# Minibinder variants against orotate phosphoribosyltransferase

The target was a bacterial orotate phosphoribosyltransferase.

Target sequence: MNCELEVADILLKSGCLQLRPSDPFHYASGLRGPIYCDNRQLLSLPAHRKKIVKYFIEKLNESGWGFDQLAGLATAGIPHCSFIAHEIDSPMIYIRSKAKGHGKQNQVEGKYSSGQSIVLIEDLINQGKSLQDALEGAIASGLKPVGVLSIVSYEMEQAKKVIEKFNIESISLTNFSTITSLALEQKLISAEEHVMLNSWQSDPVAWSSSLS

Starting binder sequence: MEEVYENFLAMLREFEGDEEVYEEAKRRFREIVDELDELAENGGSSARIYELVDELSDFLLENFEGFDYLYDWMFQ

The two are predicted to dock like this:
């Protein structure tokens, strides 16, 4: 069974990911957009959650990445990181959304040593801002990120630049292309709406601005 | 934009902050809305709006306890 398709199906069927290209969401930033993803709901759905954890482990094994610890990105990445770490008996740490107090070196929680390699566990990669902040915090603490493993990537150009900047690899269980193609196949969106979603992906700010 | 502003205010009420922090958050949010309106009317680059969104995100994360779940959904 295809991981990308099954995870996309889980997210669409559970309502964790919603597509509303014709009735866009209002984001707290003031922007509007046609997609909303809240994977925290997976925590309350044990059957789906187990499949997600299984796929994370499969992808981690397939990656060939060597690492000393898993690192959950706050906040939504921490529970999934915990489930993975428990299953494979891996040490784990977590990385706060922002350092409080002085410098980025106070952003990492847990027991670690400078020079340890880590794999980051995240929920969603949109523009890559939270990923970049977490990478900076980890590096400031002397850690060596190898890669990031996420449930969903929106495949944004800016996120690709972040991944390239920090010279890490990125693997997602599913992605924007798979989700939107599956939604079209399942008739959850129209062909016109599929085009609208791709337009948003290319420039979310311009898309939001044009709605006025 | 009244609905968007009211939704933003309702979201902020879920978190603790002093009045100065709330007023600054509102000011930053208004600036983003104003820039979106300007882009819609006159065109130009969206680069400034991305900067303002990043700045609002940083401000909220530093000043509102528990805000990071919204950060995951709106500024990623």
């Amino acid at each position: 069974m295809n991981c990308e398709l099954e995870v996309a199906d889980i997210l669409l069927k559970s309502g964790c990911l919603q597509l509303r290209p014709s009735d866009p969401f209002h984001y707290a930033s003031g922007l509007r957009g046609p997609i909303y993803c809240d994977n925290r709901q997976l925590l309350s759905l044990p059957a789906h959650r187990k499949k997600i954890v299984k796929y994370f482990i499969e992808k981690l094994n397939e990656s060939g990445w060597g690492f000393d610890q898993l690192a959950g990105l706050a906040t939504a990445g921490i529970p999934h990181c915990s489930f993975i770490a428990h299953e494979i008996d891996s040490p784990m740490i977590y990385i706060r959304s922002k350092a409080k107090g002085h410098g980025k070196q106070n952003q990492v929680e847990g027991k670690y040593s400078s020079g340890q390699s880590i794999v980051l566990i995240e929920d969603l990669i949109n523009q890559g801002k939270s990923l970049q902040d977490a990478l900076e915090g980890a590096i400031a603490s002397g850690l060596k990120p190898v890669g990031v493993l996420s449930i969903v990537s929106y495949e944004m150009e800016q996120a690709k630049k972040v991944i390239e900047k920090f010279n890490i690899e990125s693997i997602s269980l599913t992605n924007f292309s798979t989700i939107t193609s599956l939604a079209l196949e399942q008739k959850l969106i129209s062909a016109e709406e599929h085009v609208m979603l791709n337009s948003w992906q290319s420039d979310p700010v311009a898309w939001s601005s044009s709605l006025s | 934009m009244e609905e968007v502003y009211e939704n933003f205010l309702a979201m902020l009420r879920e978190f603790e902050g002093d009045e100065e922090v709330y007023e600054e958050a509102k000011r930053r949010f208004r600036e983003i809305v104003d820039e979106l309106d300007e882009l819609a009317e006159n065109g130009g680059s969206s680069a400034r709006i991305y900067e303002l969104v990043d700045e609002l995100s940083d401000f909220l994360l530093e000043n509102f306890e528990g805000f990071d779940y919204l950060y995951d959904w709106m500024f990623q």

All structures and binding effects here were predicted by a model, and experiments might show something different.

## Helices 3 and 4 and supporting positions

The first variant carried W73F in binder helix 4, where the tryptophan had rested against target D38 and R40. Predicted binding was stronger, and this became the parent sequence. The binder shifted, placing F73 against target A28 and S29, while binder N7 and S46 gained hydrogen bonds to the target's A28 backbone and D203, respectively. The gain may have reflected this repositioning more than the smaller ring itself.

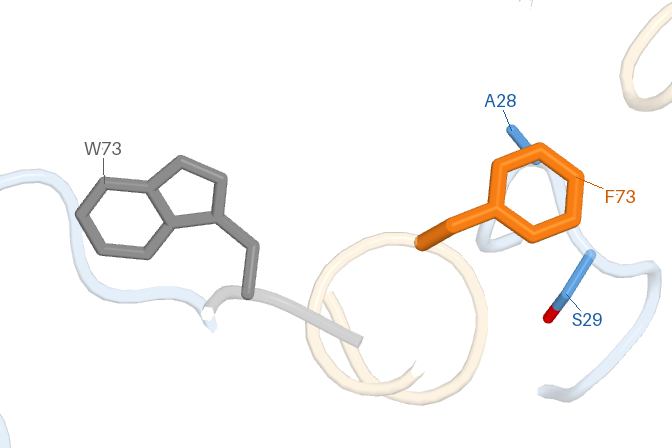
W73F near target A28 and S29, with the old binder laid onto the new pose (old side chain gray, new one orange, target residues blue). In every panel, a dashed line is a polar contact in that particular model; the discussion ignores those that don't recur across predictions.

S46Y replaced a helix 3 serine that hydrogen-bonded to target D203 and touched V205. The predicted loss was large. The variant could not be placed reliably on the target, so its contacts were unknown, but tyrosine may have been too bulky for the site.

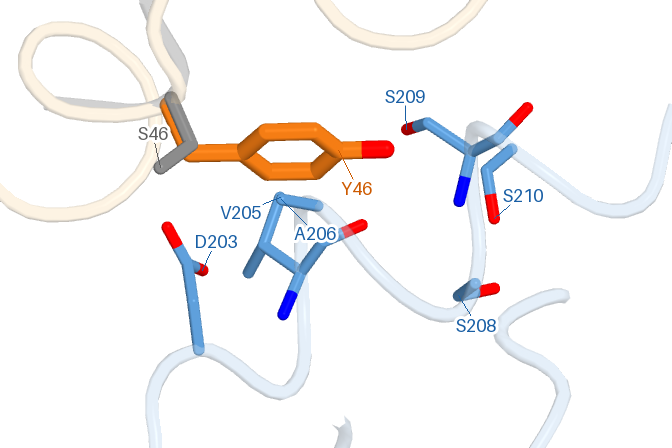
S46Y laid onto the parent's pose, near target D203, V205 and S209.

E16Q+L61S changed a loop glutamate with no steady target contact and a helix 3 leucine that grazed target K98 and K100. The pair was expected to enhance affinity and was carried forward. Q16 still lacked a steady partner and S61 only brushed the same lysines, so the contacts did not explain the gain, and neither mutation could be credited alone.

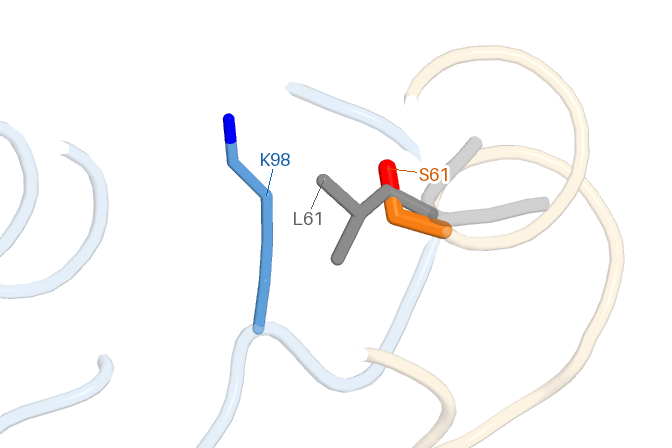
L61S beside target K98.

In V4H+Y50Q, the helix 1 valine had touched target S29, while the helix 3 tyrosine had lain against target D203 and V205, hydrogen-bonding to the former and to the backbone of the latter. Predicted binding was much weaker. The binder moved, H4 met target H26, and Q50 only skimmed target Q127 and V205. The salt bridge from binder D54 to target K129 also disappeared. Losing the tyrosine's ring and hydrogen bonds was a plausible cause, though V4H may have contributed.

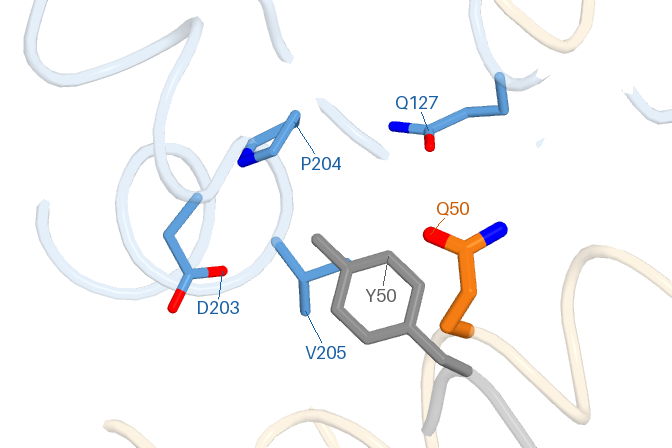
Y50Q with target Q127, D203, P204 and V205.

S57A+E65D altered a helix 3 serine at the edge of target K129 and a loop glutamate lying against target K100. It was predicted to destabilize the complex considerably. A57 had no steady contact, and D65 scarcely reached target A99 and K100. The shorter acid may have reached the lysine less well, but the loss of the serine hydroxyl was not tested separately.

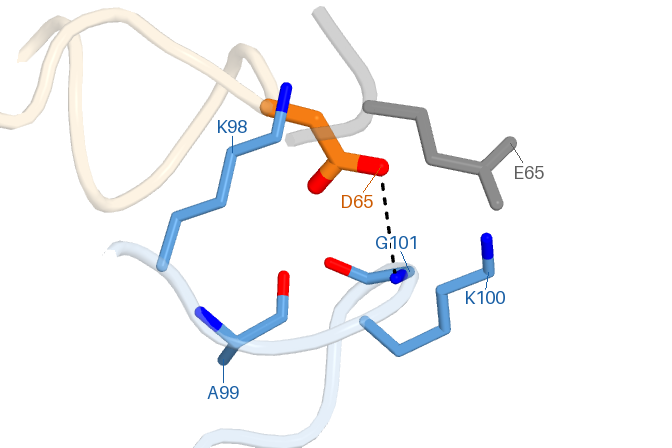
E65D beside target K98, A99, K100 and G101.

## Helix 4 and the loop leading into it

M74W changed a helix 4 methionine that contacted target L31 and hydrogen-bonded through its backbone to target S29. The mutation was expected to reduce affinity sharply. W74 nevertheless kept these interactions and added packing against S29, while binder F75 and Q76 found new partners. The contacts offered no clear explanation, although a rigid indole may have fitted less comfortably than flexible methionine.

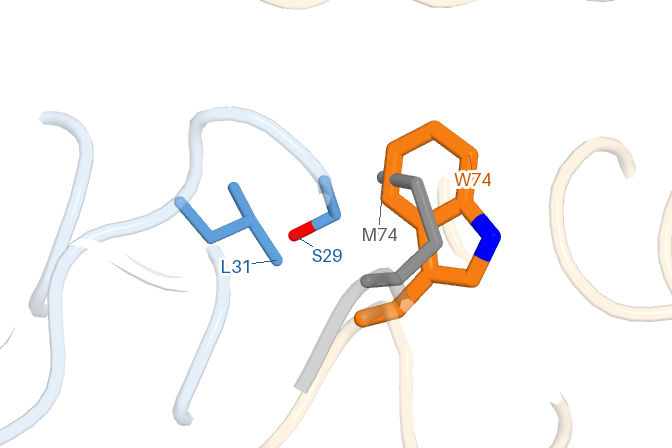
M74W with target S29 and L31.

G66E put a side chain on a loop glycine that lightly touched target K98. Predicted binding was weaker, even though E66 formed a salt bridge with target R96. Glycine allows backbone angles that other residues resist, so strain in the loop may have outweighed the new charge pair.

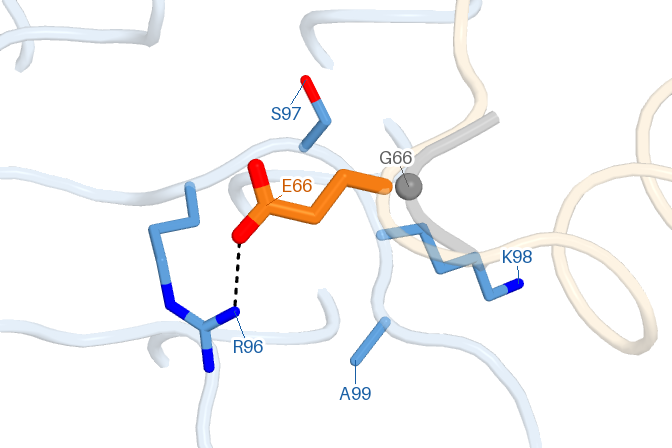
G66E near target R96, S97, K98 and A99.

F75Y added a hydroxyl to a helix 4 ring seated against target P204 and V205. The result was a large predicted loss. Y75 lay against target Y36 instead, and binder D54 and D68 lost their bonds to target K129 and S97, respectively. The polar hydroxyl was perhaps poorly suited to the original nonpolar site.

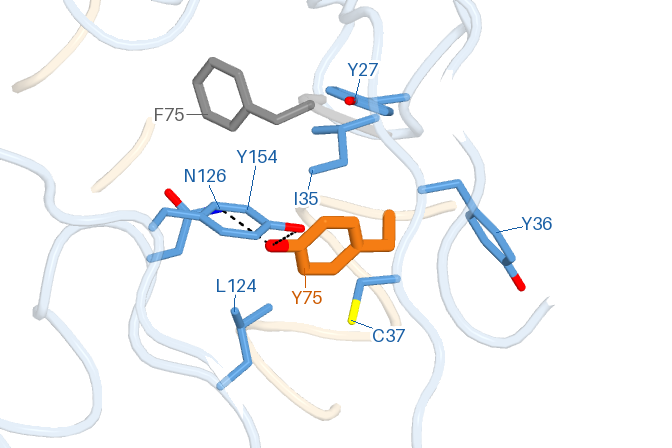
F75Y near target Y27, Y36 and L124, with the old binder laid onto the new pose.

F73W restored tryptophan where phenylalanine had contacted target A28 and S29 and made a backbone hydrogen bond to S29. Predicted binding was much stronger, and the variant became the parent sequence. W73 stayed at A28 and S29, now with a backbone-to-backbone hydrogen bond to S29, and binder M1 and V4 settled against target L31. Since the opposite swap had also been favored earlier, the preferred ring probably depended on context: the pose had changed, and E16Q+L61S was now present.

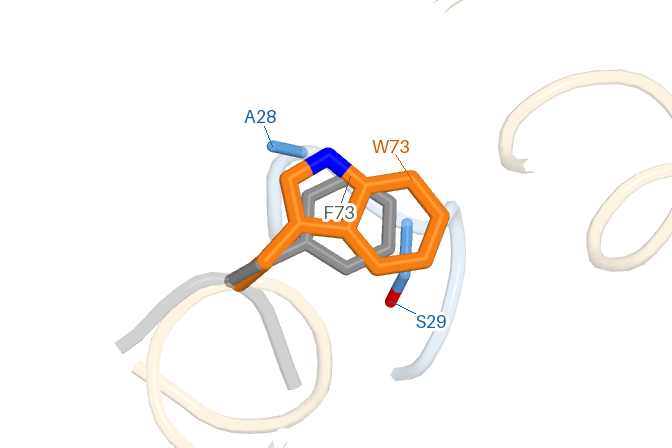
F73W with target A28 and S29.

Y71I removed a helix 4 tyrosine that both leaned on target Q127 and hydrogen-bonded to it. This was expected to hurt binding badly. I71 still touched Q127, but its side chain could not hydrogen-bond, a likely part of the cost. Binder D54 also lost its salt bridge, and binder W73 its backbone pairing with target S29.

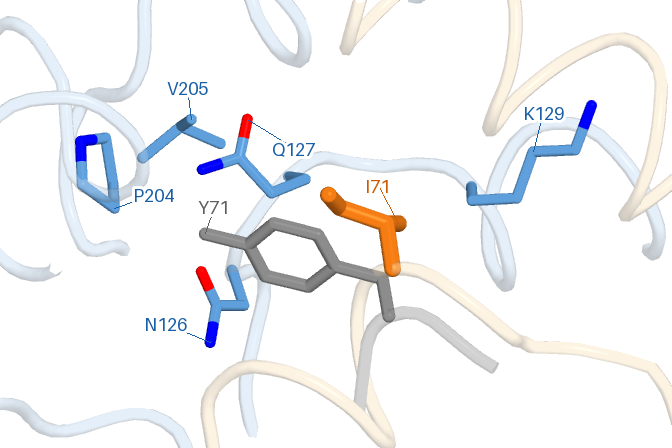
Y71I near target N126, Q127 and K129.

## Helix 1 and the interface rim

A10E changed a helix 1 alanine with no steady target contact. Predicted binding was essentially unchanged, and the parent sequence was retained. E10 also found no partner, which probably explained the tolerance, although binder Y69 lost a hydrogen bond to target D133.

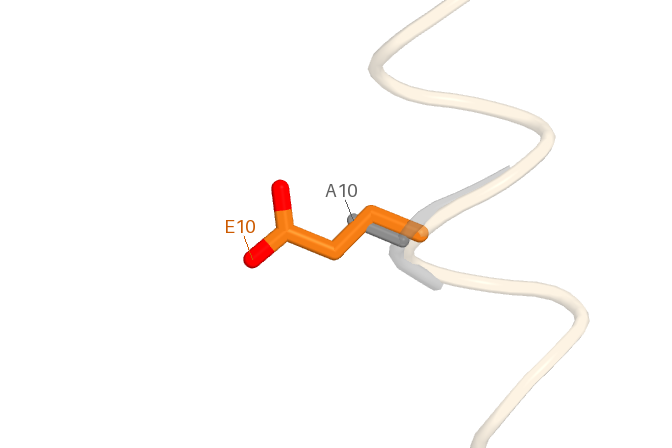
A10E, with no target residue close enough to be drawn.

E62L replaced a helix 3 glutamate in glancing contact with target K100. The variant was predicted to destabilize the complex strongly. L62 made no lasting contact, and binder D54, Y71 and W73 lost polar bonds to target K129, Q127 and S29, respectively. An acid near the target's lysine-bearing loop may have helped orient the binder despite little direct contact.

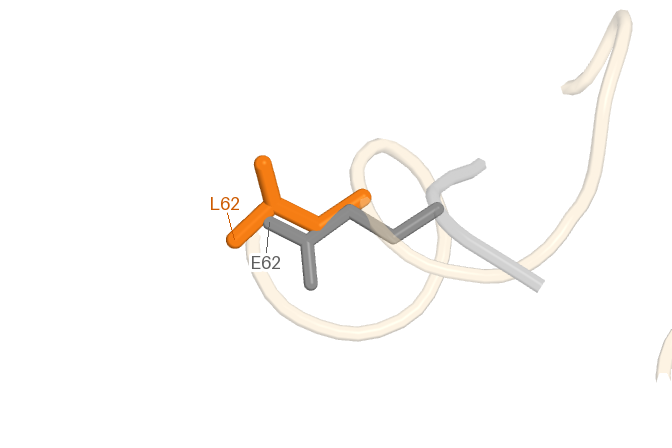
E62L, with no target residue near enough to show.

V4L+F67A combined changes to the valine against target L31 and a loop phenylalanine without a steady target partner. A large predicted loss followed. L4 reached target S29 and L31, and A67 remained unengaged, but binder M1 left L31 and binder D68 and Y69 lost their hydrogen bonds to the target. F67 may have braced its loop, or leucine may have crowded M1; the variant could not separate these possibilities.

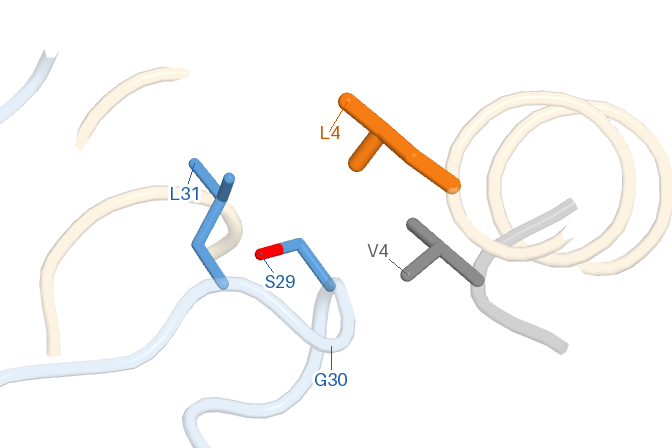
V4L beside target S29, G30 and L31.

## The face toward target L31 and V205

L36N+L39H replaced helix 2 leucines that contacted target L31 and S209, respectively. The pair was expected to reduce affinity greatly. N36 touched target V205 and hydrogen-bonded to S209, while H39 only grazed target D203. The new hydrogen bond apparently did not repay the lost hydrophobic packing, though each mutation's share was unknown.

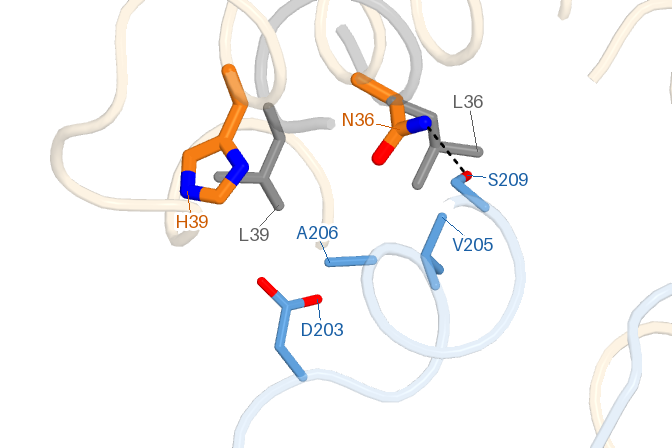
L36N+L39H near target D203, V205 and S209, with the old binder laid onto the new pose.

Y50R+M74F changed the tyrosine bonded to target D203 and V205 and the methionine lying against target S29 and L31. Predicted binding was far weaker. R50 contacted target Q158 rather than pairing with D203, while F74 kept the backbone bond to S29 and the contact with L31. Both positions had featured in earlier predicted losses, so either mutation could have been responsible.

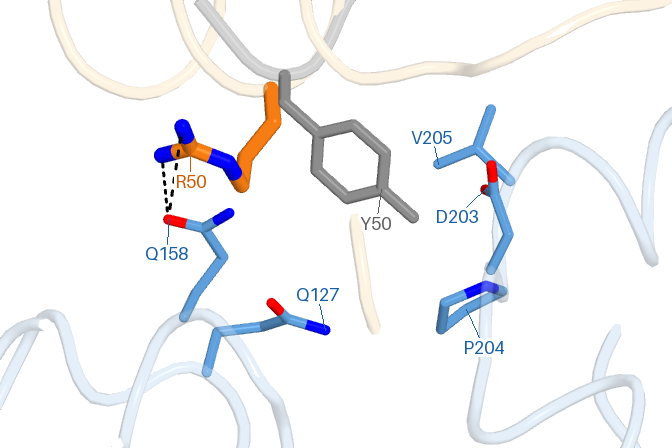
Y50R with target Q158, D203 and V205.

## The whole interface

The best design was the parent sequence established by F73W. Because position 73 had returned to tryptophan, it differed from the start only by E16Q+L61S. Its predicted binding was much stronger than the start's, and its interface was modelled with confidence, including a backbone-to-backbone hydrogen bond between binder S61 and target K100.

Final binder sequence: MEEVYENFLAMLREFQGDEEVYEEAKRRFREIVDELDELAENGGSSARIYELVDELSDFLSENFEGFDYLYDWMFQ

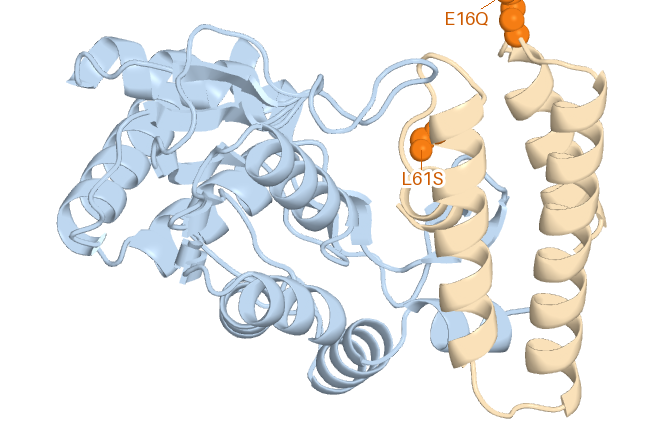
The final complex, with the target pale blue, the binder pale orange and side chains differing from the start as orange spheres.

The predictions favored nonpolar binder side chains around target L31, supplied by M1, V4, L36, M74 and F75, with W73 against target A28 and S29 when Q16 and S61 were present. They also favored tyrosines that could both pack and hydrogen-bond: binder Y71 at target Q127 and, on the evidence of paired mutations only, binder Y50 at target D203 and V205. The acidic binder residues D54 and D58 paired with target K129, and several large predicted losses coincided with a broken D54 salt bridge.

Elsewhere on the binder, the predictions preferred a small serine at 46, glutamate at 62 and glycine at 66. They disfavored large rings at 46 and 74, a hydroxyl on the ring at 75, and polar replacement of L36 and L39 together. New contacts alone were a poor guide, as several variants gained them while predicted binding weakened.